Mutating a minibinder against an SRPBCC family protein

The target is an SRPBCC family protein from Proteinivoraceae.

Target sequence: MPFVETDIIIKGDINEIYPIVKDMESYPKFMDSVKSIKVIERGENSTLTQWKTELKGKPFNWVEKDVFYDEDYKITYELTSGDLKKFEGQWTLTENPEGVKVHLTVDFEFGVPMIASLLNPIAKLIIKQNLDSMLTGIKGEVEK

Starting binder sequence: SASESAMSEAEREEILRILKEALEALQREEERYEKNGPGDDDGARELRSIRSNISFLRYLIAALQ

The two are predicted to dock like this:
Amino acid sequence: MPFVETDIIIKGDINEIYPIVKDMESYPKFMDSVKSIKVIERGENSTLTQWKTELKGKPFNWVEKDVFYDEDYKITYELTSGDLKKFEGQWTLTENPEGVKVHLTVDFEFGVPMIASLLNPIAKLIIKQNLDSMLTGIKGEVEK
Amino acid sequence: SASESAMSEAEREEILRILKEALEALQREEERYEKNGPGDDDGARELRSIRSNISFLRYLIAALQ
Repeated sequence: MPFVETDIIIKGDINEIYPIVKDMESYPKFMDSVKSIKVIERGENSTLTQWKTELKGKPFNWVEKDVFYDEDYKITYELTSGDLKKFEGQWTLTENPEGVKVHLTVDFEFGVPMIASLLNPIAKLIIKQNLDSMLTGIKGEVEK
Repeated sequence: SASESAMSEAEREEILRILKEALEALQREEERYEKNGPGDDDGARELRSIRSNISFLRYLIAALQ
């Protein structure tokens, strides 16, 4: 099962940073590849959102369910569009001497009929680059 | 990151070739299902899986170009 994780340290108070991480509808303001995020459904501790992104002129769109565990500074997410059996993960914020560590994970399952051993390492690399870019965007927004 | 920018041009080109070949193979499978229909719930689930994997491969290719 392919697994990707990354983190970043953001200077600031965890109670000021966590709401910024939660406010995904604002991500297009500081993440170039994210064109829009719209809340479709809102539960007590969850949202269903439509993500519209673009990379090199090509659209990449999905529906995402996010569950908020505010007491733990944690968000779990999963993609509910498409037929992937697993594309999900979590955000976790923890206090650190240098600031707040924002840890982001992805578990994914990619169909592997032909070149699984080669394809999964490539996917991990590219997904990590995407996660790093998102975290860098959030850090820039917080530390501006 | 600096480590991620260390991929050689030759490595990037080879990876792109492999991804494009995988994409073409999945597109052929998608075409077979569309032409003949998925048949049943298992076939419908497989077609959705193929389409999701096609979308994912397109993302990976775009990210490397």

All structures and outcomes here are computed predictions, and none has been checked by experiment.

The first candidate mutates binder Ser49, which grazes target Asp83, to Asp. The predicted effect is neutral, so the starting design remains the incumbent, the best so far and the base for further mutations. Asp49 only brushes target Gly111, probably too lightly to matter.

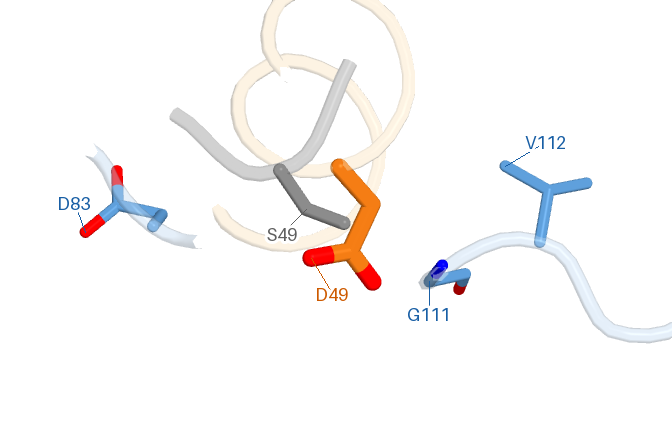
Ser49 to Asp near target Asp83, Gly111 and Val112, with the old side chain gray, the new one orange and target residues blue. Each close-up shows one of several predicted models, with close polar atoms joined by dashes; the text counts only contacts that most of the models share.

Next comes Ser52 to Asn. The serine lies against target Gly82 and Leu84 and hydrogen-bonds to the Asp83 backbone. This candidate scores level with the incumbent and is dropped. Asn52 keeps only faint contacts, suggesting that the serine's bond is dispensable.

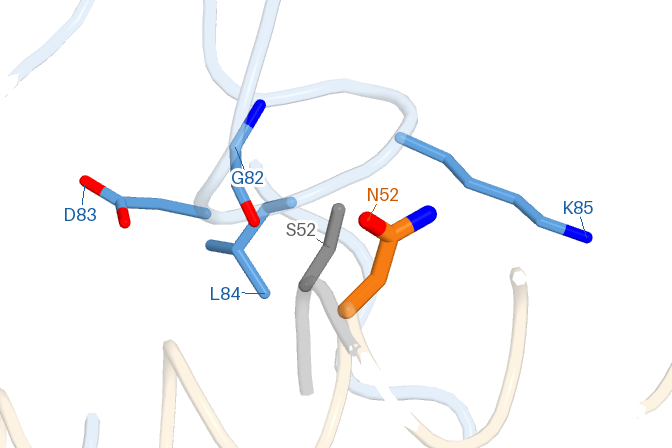
Ser52 to Asn beside target Gly82, Asp83, Leu84 and Lys85.

Leu19 to Pro replaces a first-helix residue resting on target Leu119. The predicted effect is neutral, and the incumbent stays. Pro19 meets target Ile122, and binder Ala22 and Leu26 gain contacts while Leu57 and Tyr59 lose some, shifts that may cancel.

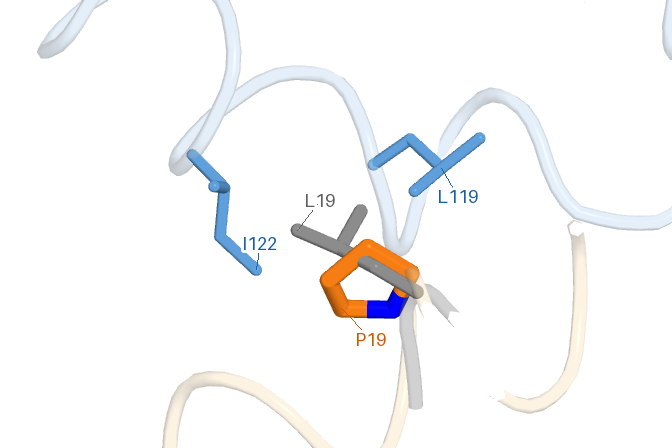
Leu19 to Pro with target Leu119 and Ile122.

Glu46 to Gln is paired with Leu57 to Trp. Glu46 has no stable partner, while Leu57 touches target Phe110. The pair scores below the incumbent and is discarded. No reliable bound structure emerges, so contacts cannot explain the drop, though tryptophan may be too bulky here.

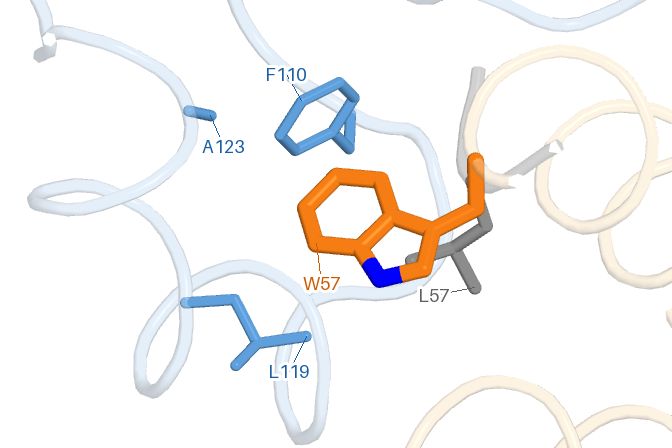
Leu57 to Trp near target Phe110, Leu119 and Ala123.

Ser55 to Ala and Ala63 to Gln alter residues that, respectively, skim target Phe60 and sit against target Ile126. The result is a tie, and neither is kept. Gln63 adds contact with target Leu55 and a hydrogen bond to Asn130, so extra contacts need not improve a prediction.

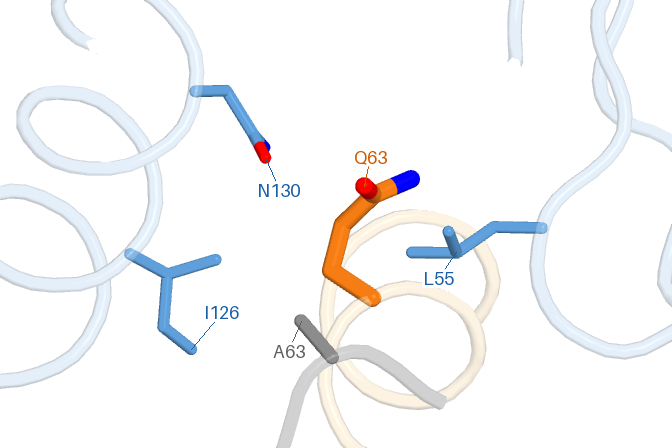
Ala63 to Gln among target Leu55, Ile126 and Asn130.

Another candidate combines Phe56 to Met with Ala62 to Val. Phe56 presses on target Phe110 and Ile127, and Ala62 on target Leu55. The predicted effect is neutral, leaving the incumbent in place. Met56 touches target Leu84 and Phe110, while Val62 spreads over target Leu55, Lys56, Lys58 and Phe60. A gain at one site could mask a loss at the other.

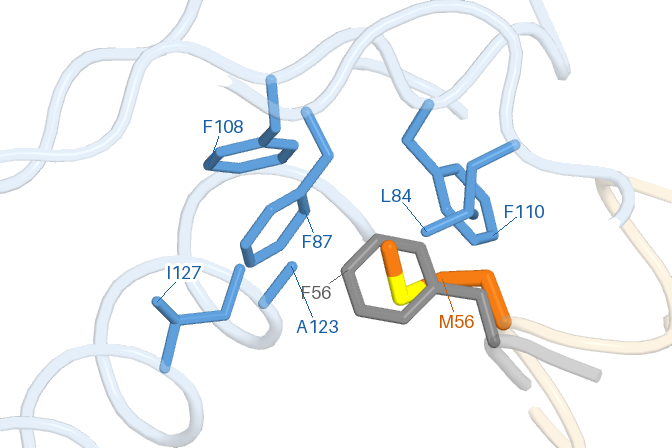
Phe56 to Met among target Leu84, Phe110 and Ile127.

Ala25 to Leu changes a residue with no lasting target contact, and Phe56 to Tyr adds a hydroxyl to the ring touching target Phe110 and Ile127. Together they score below the incumbent and are set aside. The binder's placement is uncertain. Burying a hydroxyl among nonpolar groups could be costly, but neither mutation is tested alone.

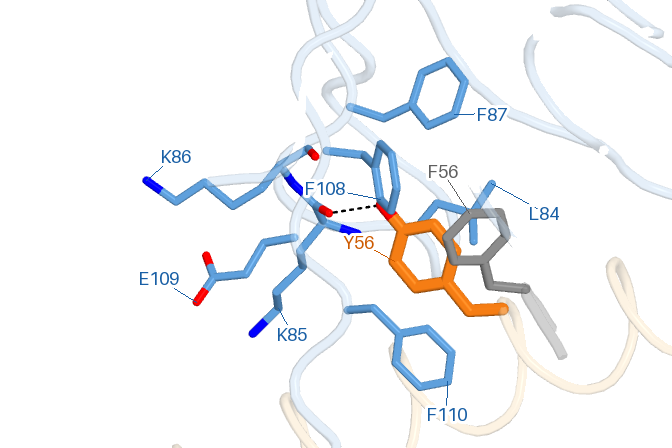
Phe56 to Tyr near target Leu84, Phe87, Phe108 and Phe110.

Glu4 to Leu comes with Leu60 to Met. Glu4, in the binder's opening loop, grazes target Leu125 and Lys128; Leu60 rests on target Ala123 and Ile126. The predicted effect is positive, and this becomes the incumbent. Leu4 lies along target Leu125, Ile126 and Gln129, while Met60 keeps the leucine's partners and adds target Ile122. Better coverage of this largely hydrophobic helix is the likely reason, through either mutation or both.

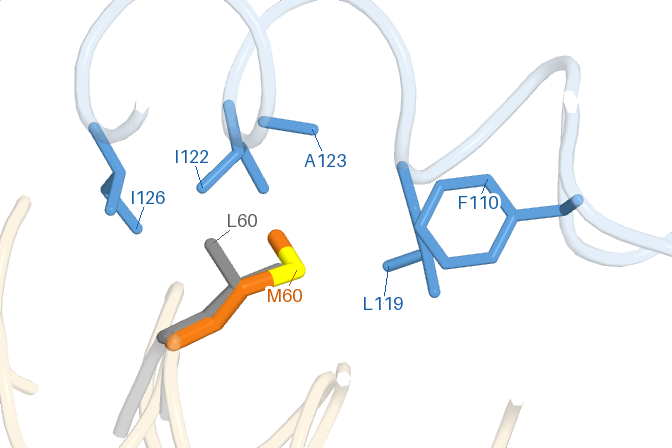
Leu60 to Met beside target Ile122, Ala123 and Ile126.

Leu19 to Ala, Ala22 to Lys and Ala63 to Leu arrive together. Leu19 and Ala22 lightly touch target Leu119, and Ala63 sits on target Ile126. This candidate scores far below the incumbent and is dropped. Without a dependable bound structure the cause is unclear; a charge facing a hydrophobic patch and crowding at position 63 are both possibilities.

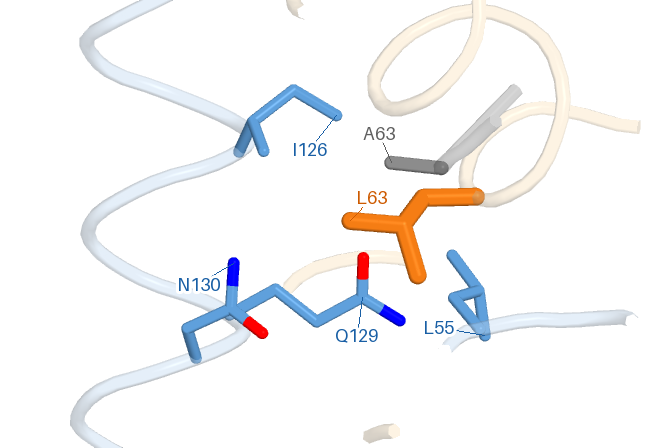
Ala63 to Leu near target Leu55, Ile126, Gln129 and Asn130.

Asn53 to Asp changes a second-helix residue that touches target Val112 and hydrogen-bonds to the Gly111 backbone. The predicted effect is large and positive, giving a new incumbent. Asp53 bonds to the backbones of both target Gly111 and Val112 and also contacts Phe110. A carboxylate is a good acceptor for neighbouring backbone NH groups, which probably outweighs the contacts that binder Arg48 and Ser52 lose around target Asp83.

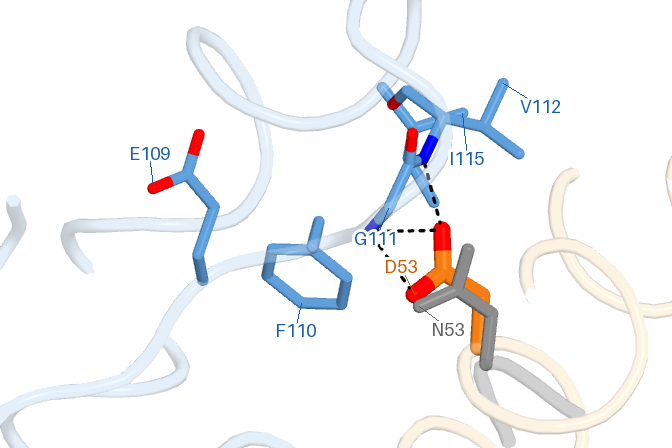
Asn53 to Asp beside target Phe110, Gly111 and Val112.

The next candidate carries Leu26 to Phe, Ser52 to Asn and Leu64 to Phe. Leu26 skims target Val112 and Ile115, Ser52 now brushes target Lys85 and Lys86, and Leu64 rests on target Ile126. It scores below the incumbent, which stays. Phe26 meets target Val112 and Met114, Asn52 target Lys85, and Phe64 target Ile122 and Ile126. Binder Asp53 loses its packing against Val112, so the added bulk may disturb that fit.

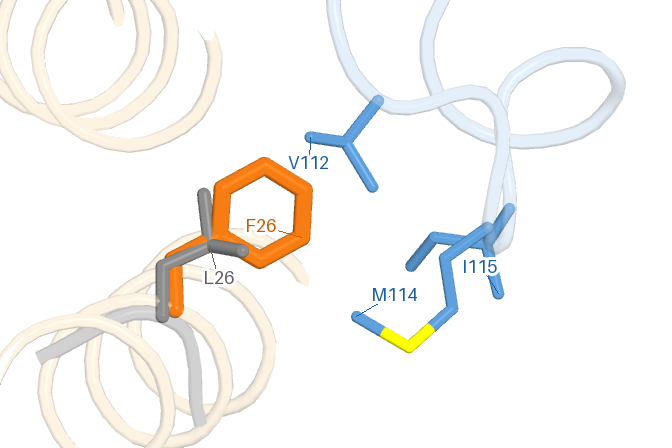
Leu26 to Phe with target Val112, Met114 and Ile115.

Ile15 to Thr and Leu64 to Trp replace residues touching target Ile122 and Ile126, respectively. The predicted effect is neutral, and neither carries forward. Thr15 still meets Ile122 and Trp64 spans both residues, but binder Leu4 loses Ile126, perhaps an even trade.

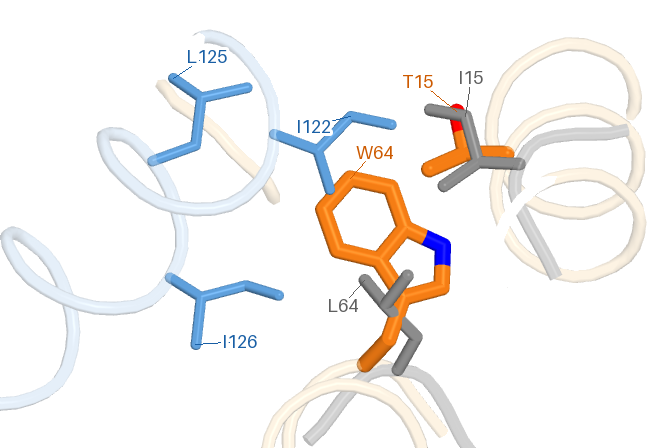
Leu64 to Trp and Ile15 to Thr near target Ile122, Leu125 and Ile126.

Ile15 to Lys, Ser49 to Asp and Ser55 to Arg follow. Ile15 touches target Ile122, Ser49 now touches target Gly111, and Ser55 hydrogen-bonds to target Asp83. The trio scores above the incumbent and replaces it. Lys15 and Asp49 keep the same partners, while Arg55 forms a salt bridge with Asp83 and a hydrogen bond to the target's Gly82 backbone. This charge pairing is a plausible cause, though no candidate isolates it.

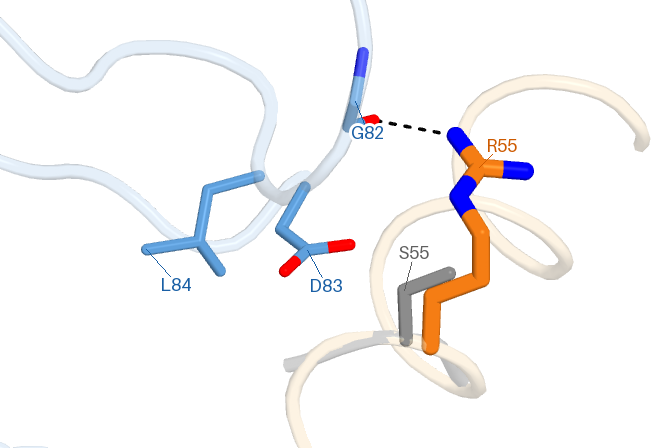
Ser55 to Arg beside target Gly82, Asp83 and Leu84.

Leu64 to Trp is now tried alone, again replacing a contact with target Ile126. The predicted effect is negative, so leucine stays. Trp64 covers target Ile122, Leu125 and Ile126 and hydrogen-bonds to Gln129, but binder Leu4 and Ala63 lose contacts on that helix. The ring seems to compete with its neighbours, more so than in the earlier tie, where Leu4 kept target Leu125.

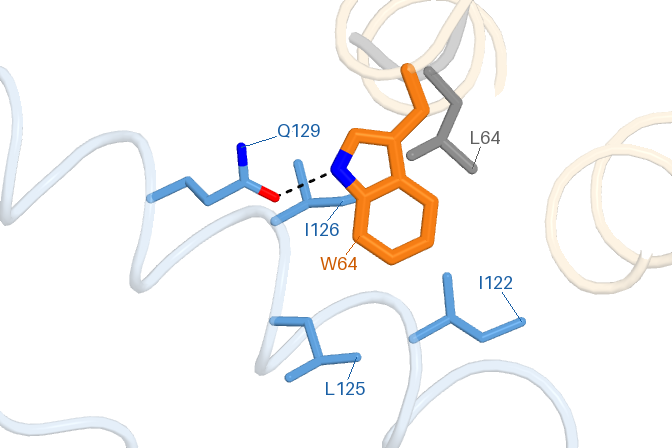
Leu64 to Trp among target Ile122, Leu125, Ile126 and Gln129.

Ala22 to Thr accompanies Tyr59 to Leu. Ala22 sits on target Leu119, and Tyr59 bridges target Leu55, Phe60 and Ile126. Scoring below the incumbent, the pair is discarded. Thr22 shifts to target Ile115 and Leu59 retains only Phe60. Losing the ring's reach may be responsible, though binder Leu26 also loses its contacts.

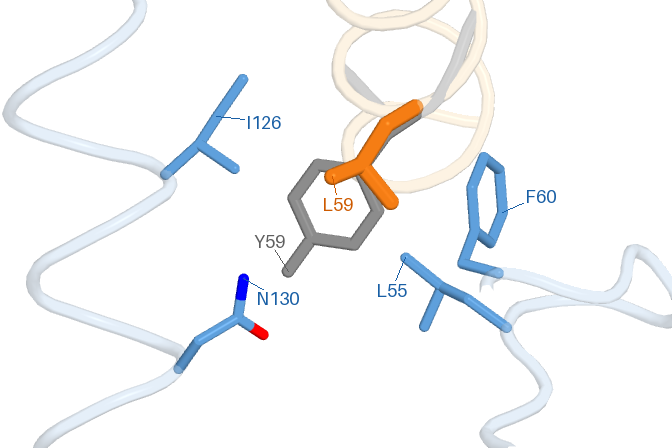
Tyr59 to Leu near target Leu55, Phe60, Ile126 and Asn130.

Leu19 to Ser shortens a side chain now resting on target Ile122. The predicted effect is neutral, and the incumbent holds. Ser19 only grazes target Leu119 and Ile122, but new contacts from binder Lys15 and Met60 may compensate.

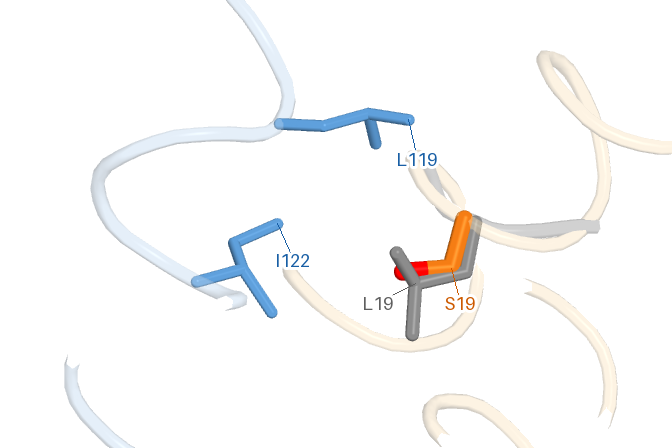
Leu19 to Ser with target Leu119 and Ile122.

Ala2 to Lys is combined with Ser52 to Asn. Ala2 has no consistent partner, while Ser52 touches target Leu84 and bonds to its backbone. The candidate ties with the incumbent and is not kept. Lys2 brushes target Leu125, and Asn52 bonds to the target's Asp83 backbone instead, apparently an equivalent exchange.

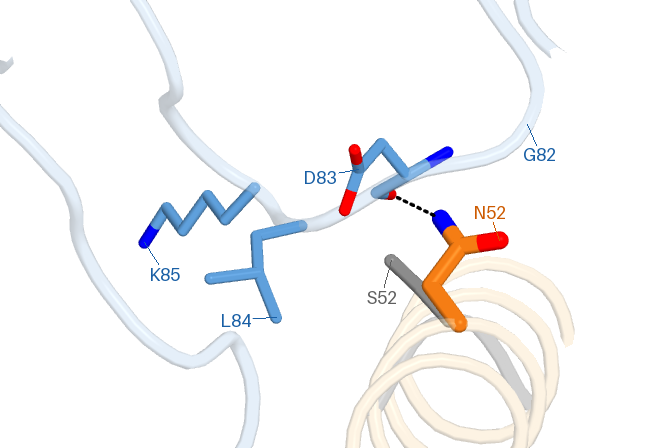
Ser52 to Asn near target Gly82, Asp83, Leu84 and Lys85.

The best design overall carries Glu4 to Leu, Ile15 to Lys, Ser49 to Asp, Asn53 to Asp, Ser55 to Arg and Leu60 to Met. It scores far above the start, with a confidently predicted interface.

Final binder sequence: SASLSAMSEAEREEKLRILKEALEALQREEERYEKNGPGDDDGARELRDIRSDIRFLRYMIAALQ

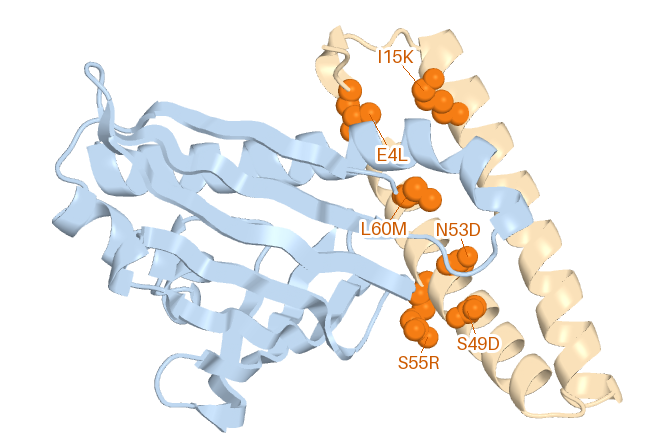
The final complex, with the target pale blue, the binder pale orange and the mutated side chains as orange spheres.

For this target, the predictions favor a hydrophobic centre flanked by well-placed charges. The clearest preference is Asp at binder position 53, accepting hydrogen bonds from the target's Gly111 and Val112 backbone. In the centre, aromatic Phe56 meets target Leu84, Phe110 and Ile127, and Tyr59 meets target Leu55, Phe60 and Ile126. Nonpolar Leu4 and Met60 along the target helix around Ile126, and Arg55 opposite target Asp83, are also favored, though only as parts of combinations.

Binder positions 19 and 52 appear tolerant. The predictions favor leucine over large rings at 64, where added contacts can cost existing ones. Combinations containing Phe26, Tyr56, Trp57, Leu59, Leu63 or a larger residue at 22 score lower, so these deserve caution even though their individual effects are unknown.